The target is UPF0102 protein DCW74_03910 from Alteromonas.

Target sequence: MSTVQGNAAEERAVSFLEEQGLSLCCRNYRTRRGELDIVMQDGETIVCVEVKYRKSRQFGQAVDFVTVKKLQRIQAAFAFYLLDNNLNPASTPLRIDVIAIDGDNLQWLKNIG

Starting nanobody, numbered sequentially along the chain: EVQLVESGGGVVQPGGSLRLSCAASGFTFKYVGMSWVRQAPGKGPEWVSSIYGGGGRILYADSVKGRFTISRDNSKNTLYLQMNSLRPEDTALYYCARDLGGLDERYFDYSSQGTLVTVSS

Backbone model:
């Protein structure tokens, strides 16, 4: 995804999720072992939001949204994020959501991990 | 609405100290990173320091390491910058900003108006 189109898609996703009551915490949290594209707060739950920009292709099975490798990278980055923010992993609920964007259509897939 | 209100600026002699404060409201302060930025006369903005929401990670510009200390009190929704051993080149408008960036980028979506720090004899 190009930087310009990726930034616009992320901004659309954040705006949509803010309208749903979530609050933005952090963007582009990168480590050597993984990354979180968008981090939002949904109540006490910390949500990693992956934004997928698609060109009207048919979606496959659920695995096509986030691969096992990508999920592992998200989980690794979550561990660093919690440490950097002094959040207790045993008591901090975590969730992975996907925002799929296809032209003007936006689909929110909650808790896909 | 998000509000950031800073205070603590003033005139000080070289070698002196000042402490800046930034009061935050309108968001869950403890989940969001904060930064101090300064702008010297006739220059562009210069990032000074950042602190993550829980205080677990702190970053400084090389120009202020060892002299400035960033901190936060999440129970009071307040960000601080302790500036010691001030030099004339530290003269600038200092403002705080909400920082939504990750480890290797800054992303300021809201900033305060700024407080002037003047270091001169």
């Amino acid at each position: 995804m190009s930087t310009v189109q990726g930034n616009a898609a992320e901004e659309r996703a954040v705006s949509f999720l803010e309208e749903q009551g979530l609050s933005l915490c952090c963007r582009n949290y990168r480590t050597r072992r993984g990354e979180l594209d968008i981090v939002m707060q949904d109540g006490e739950t910390i949500v990693c939001v992956e934004v997928k920009y698609r060109k009207s292709r048919q979606f496959g099975q659920a695995v096509d949204f986030v691969t096992v490798k990508k999920l592992q990278r998200i989980q690794a980055a979550f561990a660093f994020y919690l440490l950097d923010n002094n959040l207790n992993p045993a008591s901090t609920p975590l969730r992975i959501d996907v925002i799929a964007i296809d032209g003007d259509n936006l689909q929110w897939l909650k808790n896909i991990g | 609405e998000v509000q950031l209100v800073e205070s603590g600026g003033g005139v000080v002699q070289p070698g002196g100290s000042l402490r800046l404060s930034c009061a935050a409201s309108g968001f869950t302060f403890k989940y969001v990173g904060m930064s101090w930025v300064r702008q010297a006369p006739g220059k562009g903005p210069e990032w000074v320091s950042s602190i993550y929401g829980g205080g677990g990670r702190i970053l400084y510009a090389d120009s202020v390491k060892g002299r400035f200390t960033i901190s936060r009190d999440n129970s009071k929704n307040t960000l601080y910058l302790q500036m010691n051993s001030l030099r004339p080149e530290d003269t600038a408008l200092y403002y705080c900003a909400r920082d939504l960036g990750g480890l290797d980028e800054r992303y300021f979506d809201y900033s305060s108006q700024g407080t002037l720090v003047t270091v001169s004899s």

Every structure and outcome here is a computed view of the interface, not a measurement.

After G53T/L100Y, does binding go down relative to the template, meaning the best design so far?

Prediction: Yes, it is expected to go down. In the starting binder, the Gly53 backbone hydrogen-bonds to target Asn85, while Leu100 rests against target Leu24 and Cys25 and pairs backbones with Arg27. The variant cannot be placed reliably, so neither edit can be singled out.

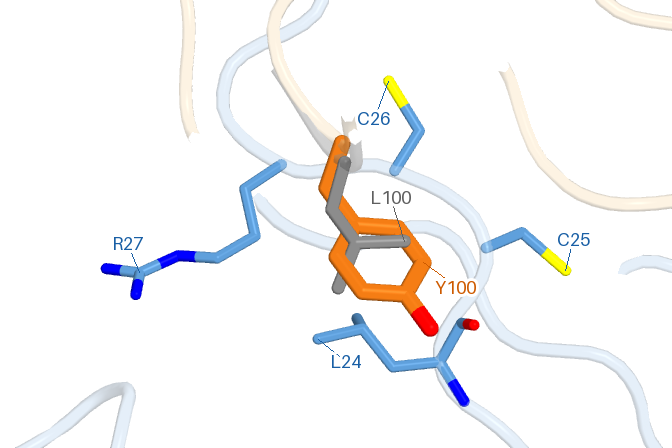
L100Y overlaid on the template's pose near target Leu24, Cys25 and Arg27, with the old side chain gray, the new one orange and target residues blue. In every panel, a dashed line is a polar contact in that particular model; some don't hold up in repeat predictions, and the text doesn't count them.

G56L/G101V: keep or toss, binding-wise?

Prediction: Toss; modelled binding worsens sharply. Binder Gly56 shares a backbone hydrogen bond with target Asp84, and Gly101 grazes target Cys26 and Arg27. No dependable pose remains, perhaps because one or both sites need glycine's small size or flexibility.

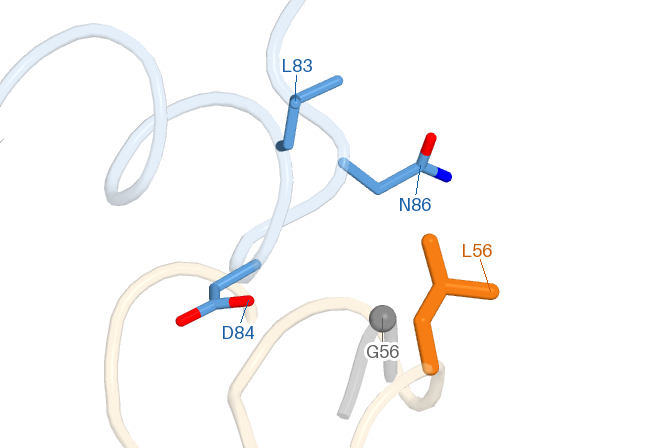
G56L beside target Leu83, Asp84 and Asn86.

Does the T28G/Y52F/G102S variant lose or gain affinity relative to the template?

Prediction: Neither; computed affinity is about level. Binder residue 28 gives up a faint contact with target Gln41, and the ring at 52 stays on target Asp84 while trading Tyr29 for Asn85. Ser102 replaces glycine's backbone bond to target Arg27 with a bond to the Asn28 backbone and packing on Tyr29. That may offset losses elsewhere, including binder Asp104's salt bridge to target Arg30.

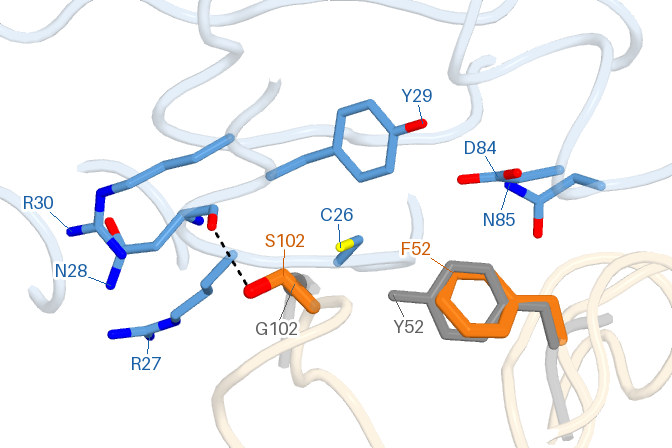
G102S and Y52F with target Cys26 through Arg30, Asp84 and Asn85.

How would you describe the impact of Y31L/L100V on binding?

Prediction: Most likely positive, and this variant becomes the template. Binder Leu31 keeps tyrosine's contacts with target Gln41 and Ile46 and adds Cys25 and Leu87, suggesting that a branched aliphatic chain fits this largely nonpolar patch. Val100 preserves leucine's contacts. The backbone bond to target Asp84 moves from binder Gly56 to Gly54, and bonds to target Asn85 and Asn86 disappear. Neither edit is tested alone.

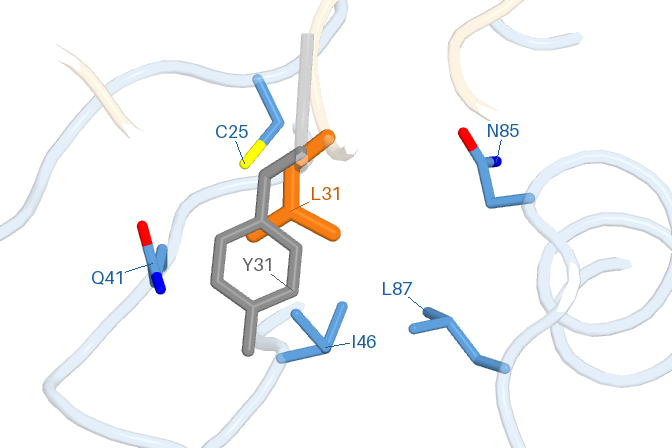
Y31L among target Cys25, Gln41, Ile46, Asn85 and Leu87.

Is the G54Y/R98V/E105S version a better binder than the template?

Prediction: No, it is predicted to be far poorer. In the template, Gly54 bonds to the target's Asp84 backbone, Glu105 hydrogen-bonds to target Asn28, and Arg98 just brushes target Leu24. With no credible pose for the variant, the cause stays open.

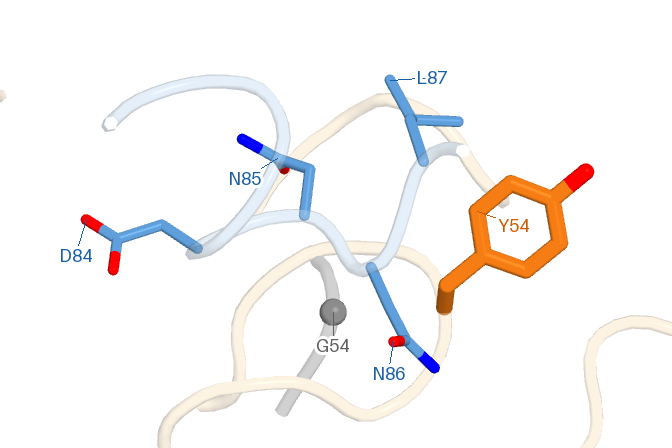
G54Y beside target Asp84 through Leu87.

After G53A/Y107L, does binding go down?

Prediction: No, it is expected to stay level, and the template is unchanged. Binder Ala53, like glycine, only skims target Asn85. Leu107 still lies against target Arg27 but cannot make tyrosine's hydrogen bond. A salt bridge gained between binder Glu105 and target Arg30 may compensate.

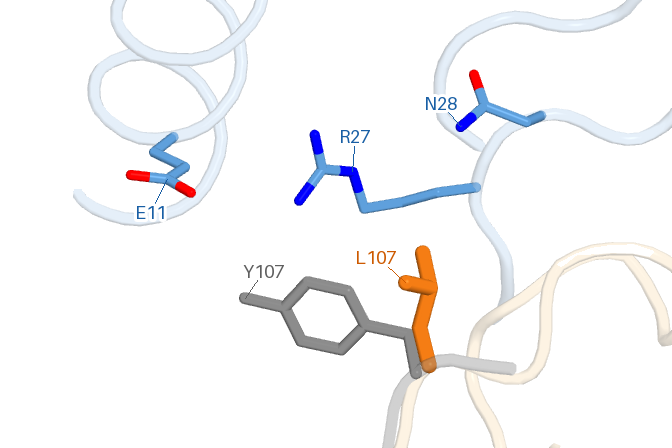
Y107L near target Glu11, Arg27 and Asn28.

R98M/Y107L: keep or toss?

Prediction: Toss; computed binding is much worse, with no reliable pose. The preceding variant tolerates losing Tyr107's bond to target Arg27, so suspicion falls on R98M. Binder Arg98 hardly reaches target Leu24, but it may support the long binding loop that follows it.

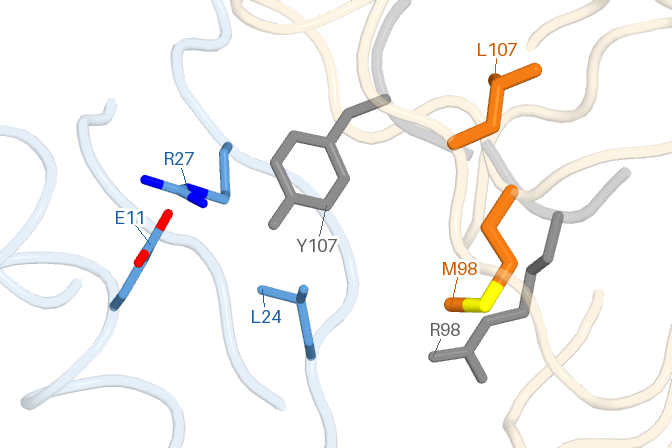
Y107L and R98M with target Glu11, Leu24 and Arg27.

Could you tell me whether R57H/V100Y/E105W loses or gains affinity?

Prediction: It loses a great deal of predicted affinity. Aromatic rings replace binder Arg57 near target Asp84, Val100 on target Leu24 and Cys25, and Glu105 on target Asn28. Added bulk or the missing carboxylate could be responsible, but the pose is too uncertain to tell.

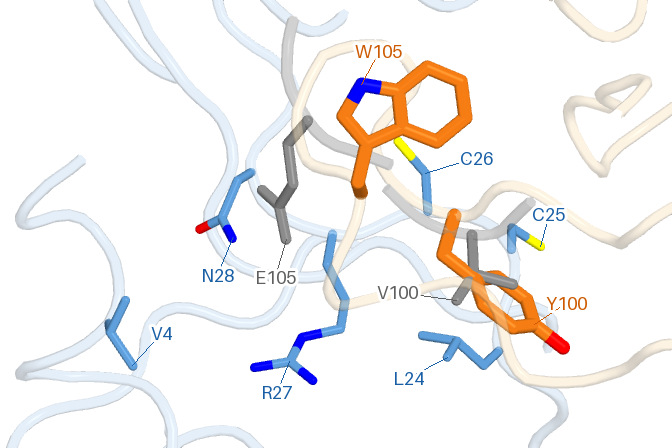
V100Y and E105W with target Val4 and Leu24 through Asn28.

What impact does G101S have on binding?

Prediction: Negative, most likely. Binder Ser101 touches target Cys26 and Arg27 as lightly as glycine does. Elsewhere, binder Gly54 and Glu105 lose their hydrogen bonds to target Asp84 and Asn28, although contacts with target Gln41 and Asn85 are gained. The local contacts do not explain the drop; the loop may need a backbone shape that favors glycine.

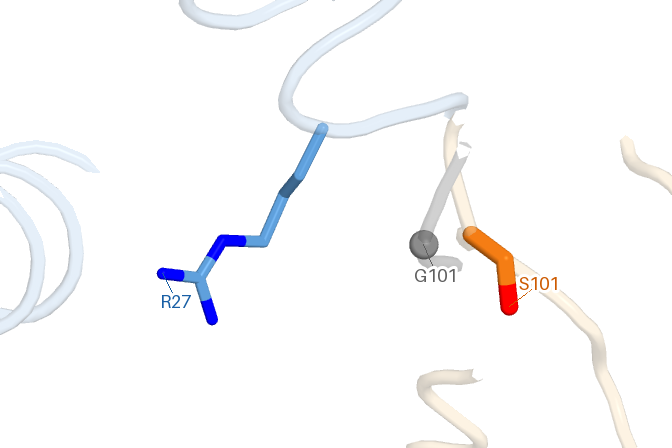
G101S beside target Arg27.

Is Y52R/V100Y a better binder than the template?

Prediction: No, they are modelled as on par, so the template stays. Binder Arg52 leans on target Asp84, where tyrosine has no stable contact. Tyr100 keeps valine's contacts and adds target Cys26. The pose shifts, however, and binder Thr28 loses its bond to target Gln41 while Leu31 leaves target Leu87. Gains and losses appear to cancel.

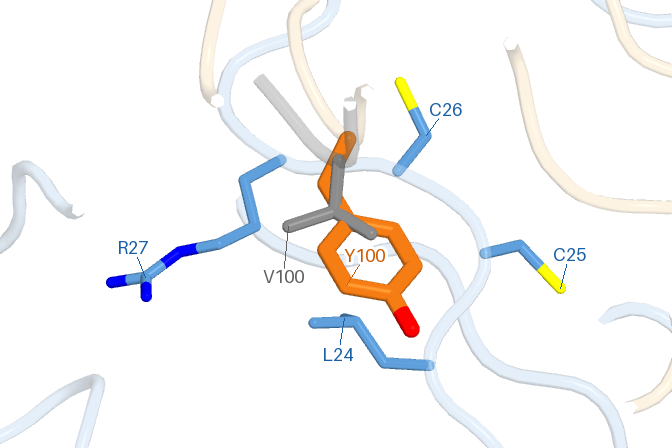
V100Y against target Leu24 through Arg27.

Does binding go down after T28L/R98F/E105M?

Prediction: Yes, it is expected to fall steeply, and no trustworthy pose emerges. Nonpolar side chains cannot reproduce the hydrogen bonds from binder Thr28 to target Gln41 and from binder Glu105 to target Asn28. Binder Arg98 is also replaced again, so any of the three edits may contribute.

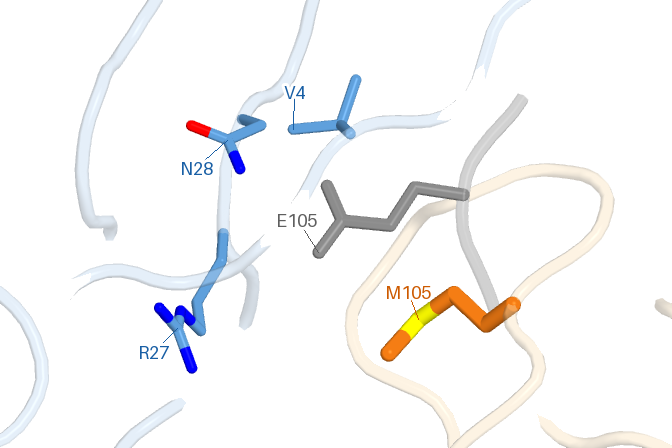
E105M overlaid on the template's pose near target Val4, Arg27 and Asn28.

G54I/D104E: keep or toss, binding-wise?

Prediction: Either; modelled binding is about the same, and the edits are not carried forward. Binder Ile54 bonds through its backbone to target Asn85 and Asn86 instead of Asp84. Glu104 keeps aspartate's charge yet loses the salt bridge to target Arg30, which suggests that this bridge is dispensable.

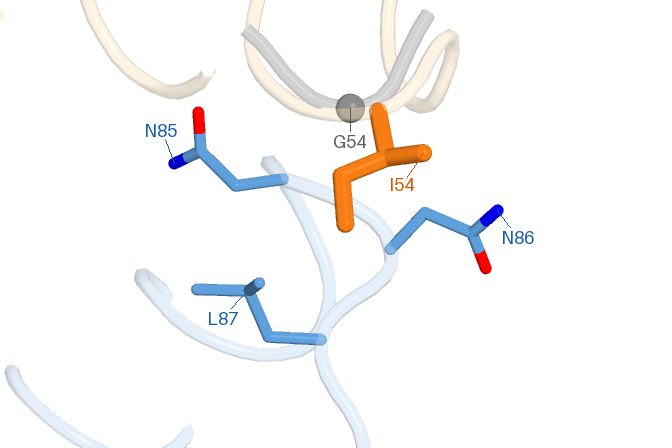
G54I near target Asn85, Asn86 and Leu87, with the old binder overlaid on the new pose.

Does V100M lose or gain affinity relative to the template?

Prediction: It loses computed affinity. Binder Val100 sits on target Leu24 and Cys25 and pairs backbones with Arg27, whereas methionine yields no convincing pose. Valine's preference for an extended backbone may suit this target strand better than flexible methionine does. Size alone is an unlikely cause, since tyrosine is tolerated here alongside Y52R.

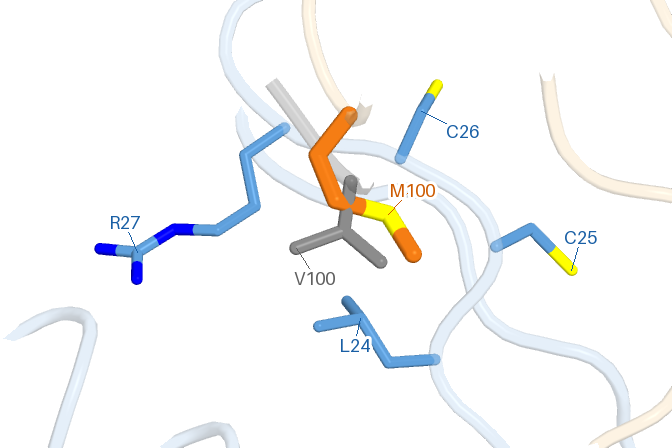
V100M beside target Leu24 through Arg27.

How would you describe the impact of G54S?

Prediction: Positive, most likely, and this variant becomes the template. Binder Ser54 retains the backbone bond to target Asp84. Binder Leu31 gains contact with target Asn85, while Asp104 loses its bridge to target Arg30. A small hydroxyl side chain plausibly suits this polar helix end and may steady the binder's loop.

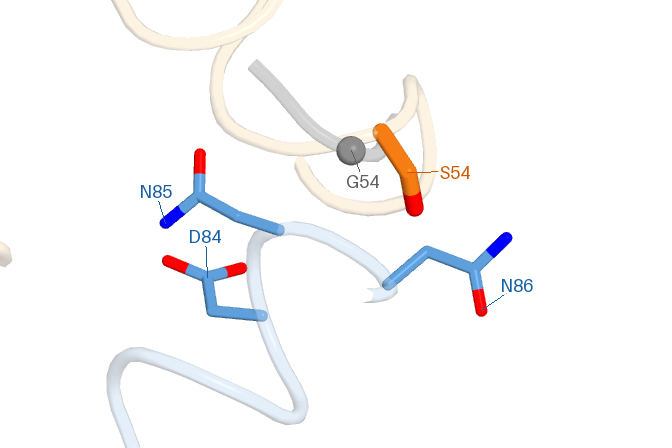
G54S beside target Asp84, Asn85 and Asn86.

Does the V32F/G102F/E105F version bind better than the template?

Prediction: No, it is predicted to bind much more poorly. In the template, Val32 grazes target Leu24 and Cys25, Gly102 pairs backbones with target Arg27, and Glu105 rests on target Asn28. Three phenyl rings may crowd this strand, though there is no firm pose to confirm it.

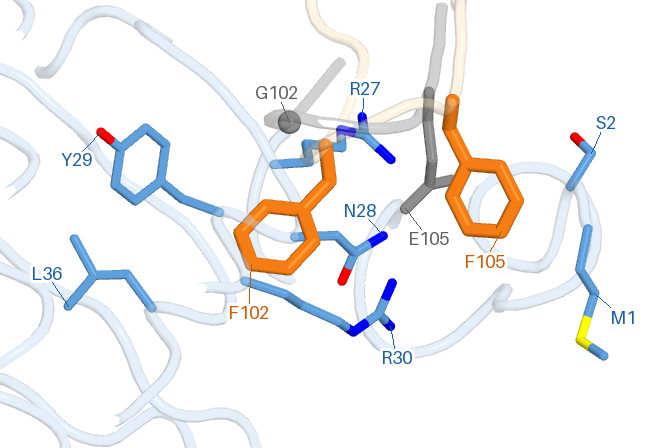
E105F and G102F overlaid on the template's pose near target Arg27 through Arg30.

After L31F/V100L/D104E, does binding go down?

Prediction: Yes, modelled binding drops sharply, leaving the pose unresolved. Binder Leu31 nestles among target Cys25, Gln41, Asn85 and Leu87, where a rigid ring may fit badly. Leucine at 100 fits target Leu24 and Cys25 in the starting design, and binder Asp104 has no lasting contact to lose. L31F is therefore a suspect, though it is not isolated.

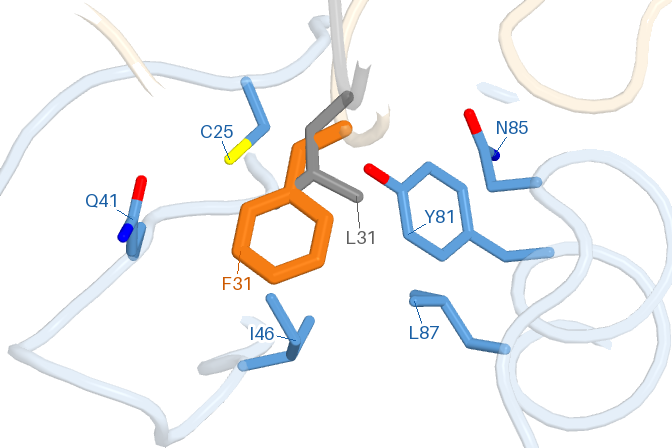
L31F among target Cys25, Gln41, Ile46, Tyr81, Asn85 and Leu87.

Y52N/G53A/Y107L: keep or toss?

Prediction: Keep; predicted binding improves. Binder Asn52 hydrogen-bonds to both the side chain and backbone of target Asp84, where Tyr52 has no steady contact. Ala53 and Leu107 only brush target Asn85 and Arg27, respectively. Binder Ser54 loses its backbone pairing with target Asp84, Arg57 its packing there, and Leu31 its contact with target Asn85. Because G53A/Y107L is neutral on an earlier template, Y52N is the likeliest contributor.

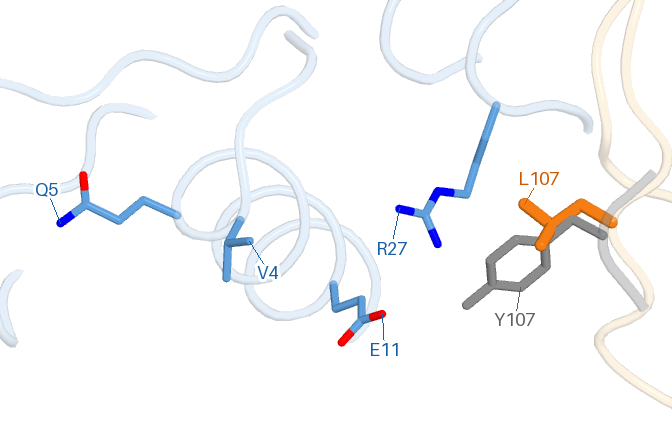
Y107L near target Val4, Gln5, Glu11 and Arg27.

This last variant is the best overall, carrying Y31L/Y52N/G53A/G54S/L100V/Y107L. It is predicted to bind far better than the start, with moderate confidence in its interface.

Final sequence: EVQLVESGGGVVQPGGSLRLSCAASGFTFKLVGMSWVRQAPGKGPEWVSSINASGGRILYADSVKGRFTISRDNSKNTLYLQMNSLRPEDTALYYCARDVGGLDERLFDYSSQGTLVTVSS

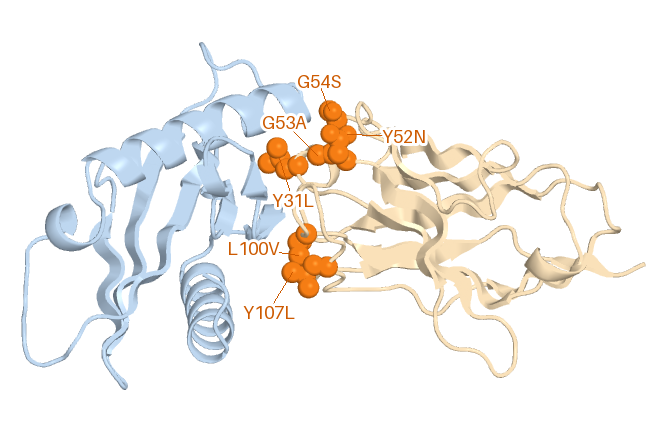
The final complex, with the target pale blue, the binder pale orange and side chains that differ from the start as orange spheres.

The predictions favor a binder that pairs backbones with target Arg27 through Val100 and Gly102, sets Leu31 among target Cys25, Gln41, Ile46 and Leu87, and lays Leu103 on target Tyr29 and Phe80. Around target Asp84 they favor polar partners: Asn52 and Ser54 for hydrogen bonds, and Arg57 for a salt bridge. Binder Thr28 bonds to target Gln41, and acidic Glu105 engages target Asn28 and Arg30.

They disfavor methionine at binder position 100 and serine in place of Gly101. Replacing binder Arg98 or Glu105, or adding bulk at 31, 56 or 102, also looks risky, although that evidence comes only from combined edits.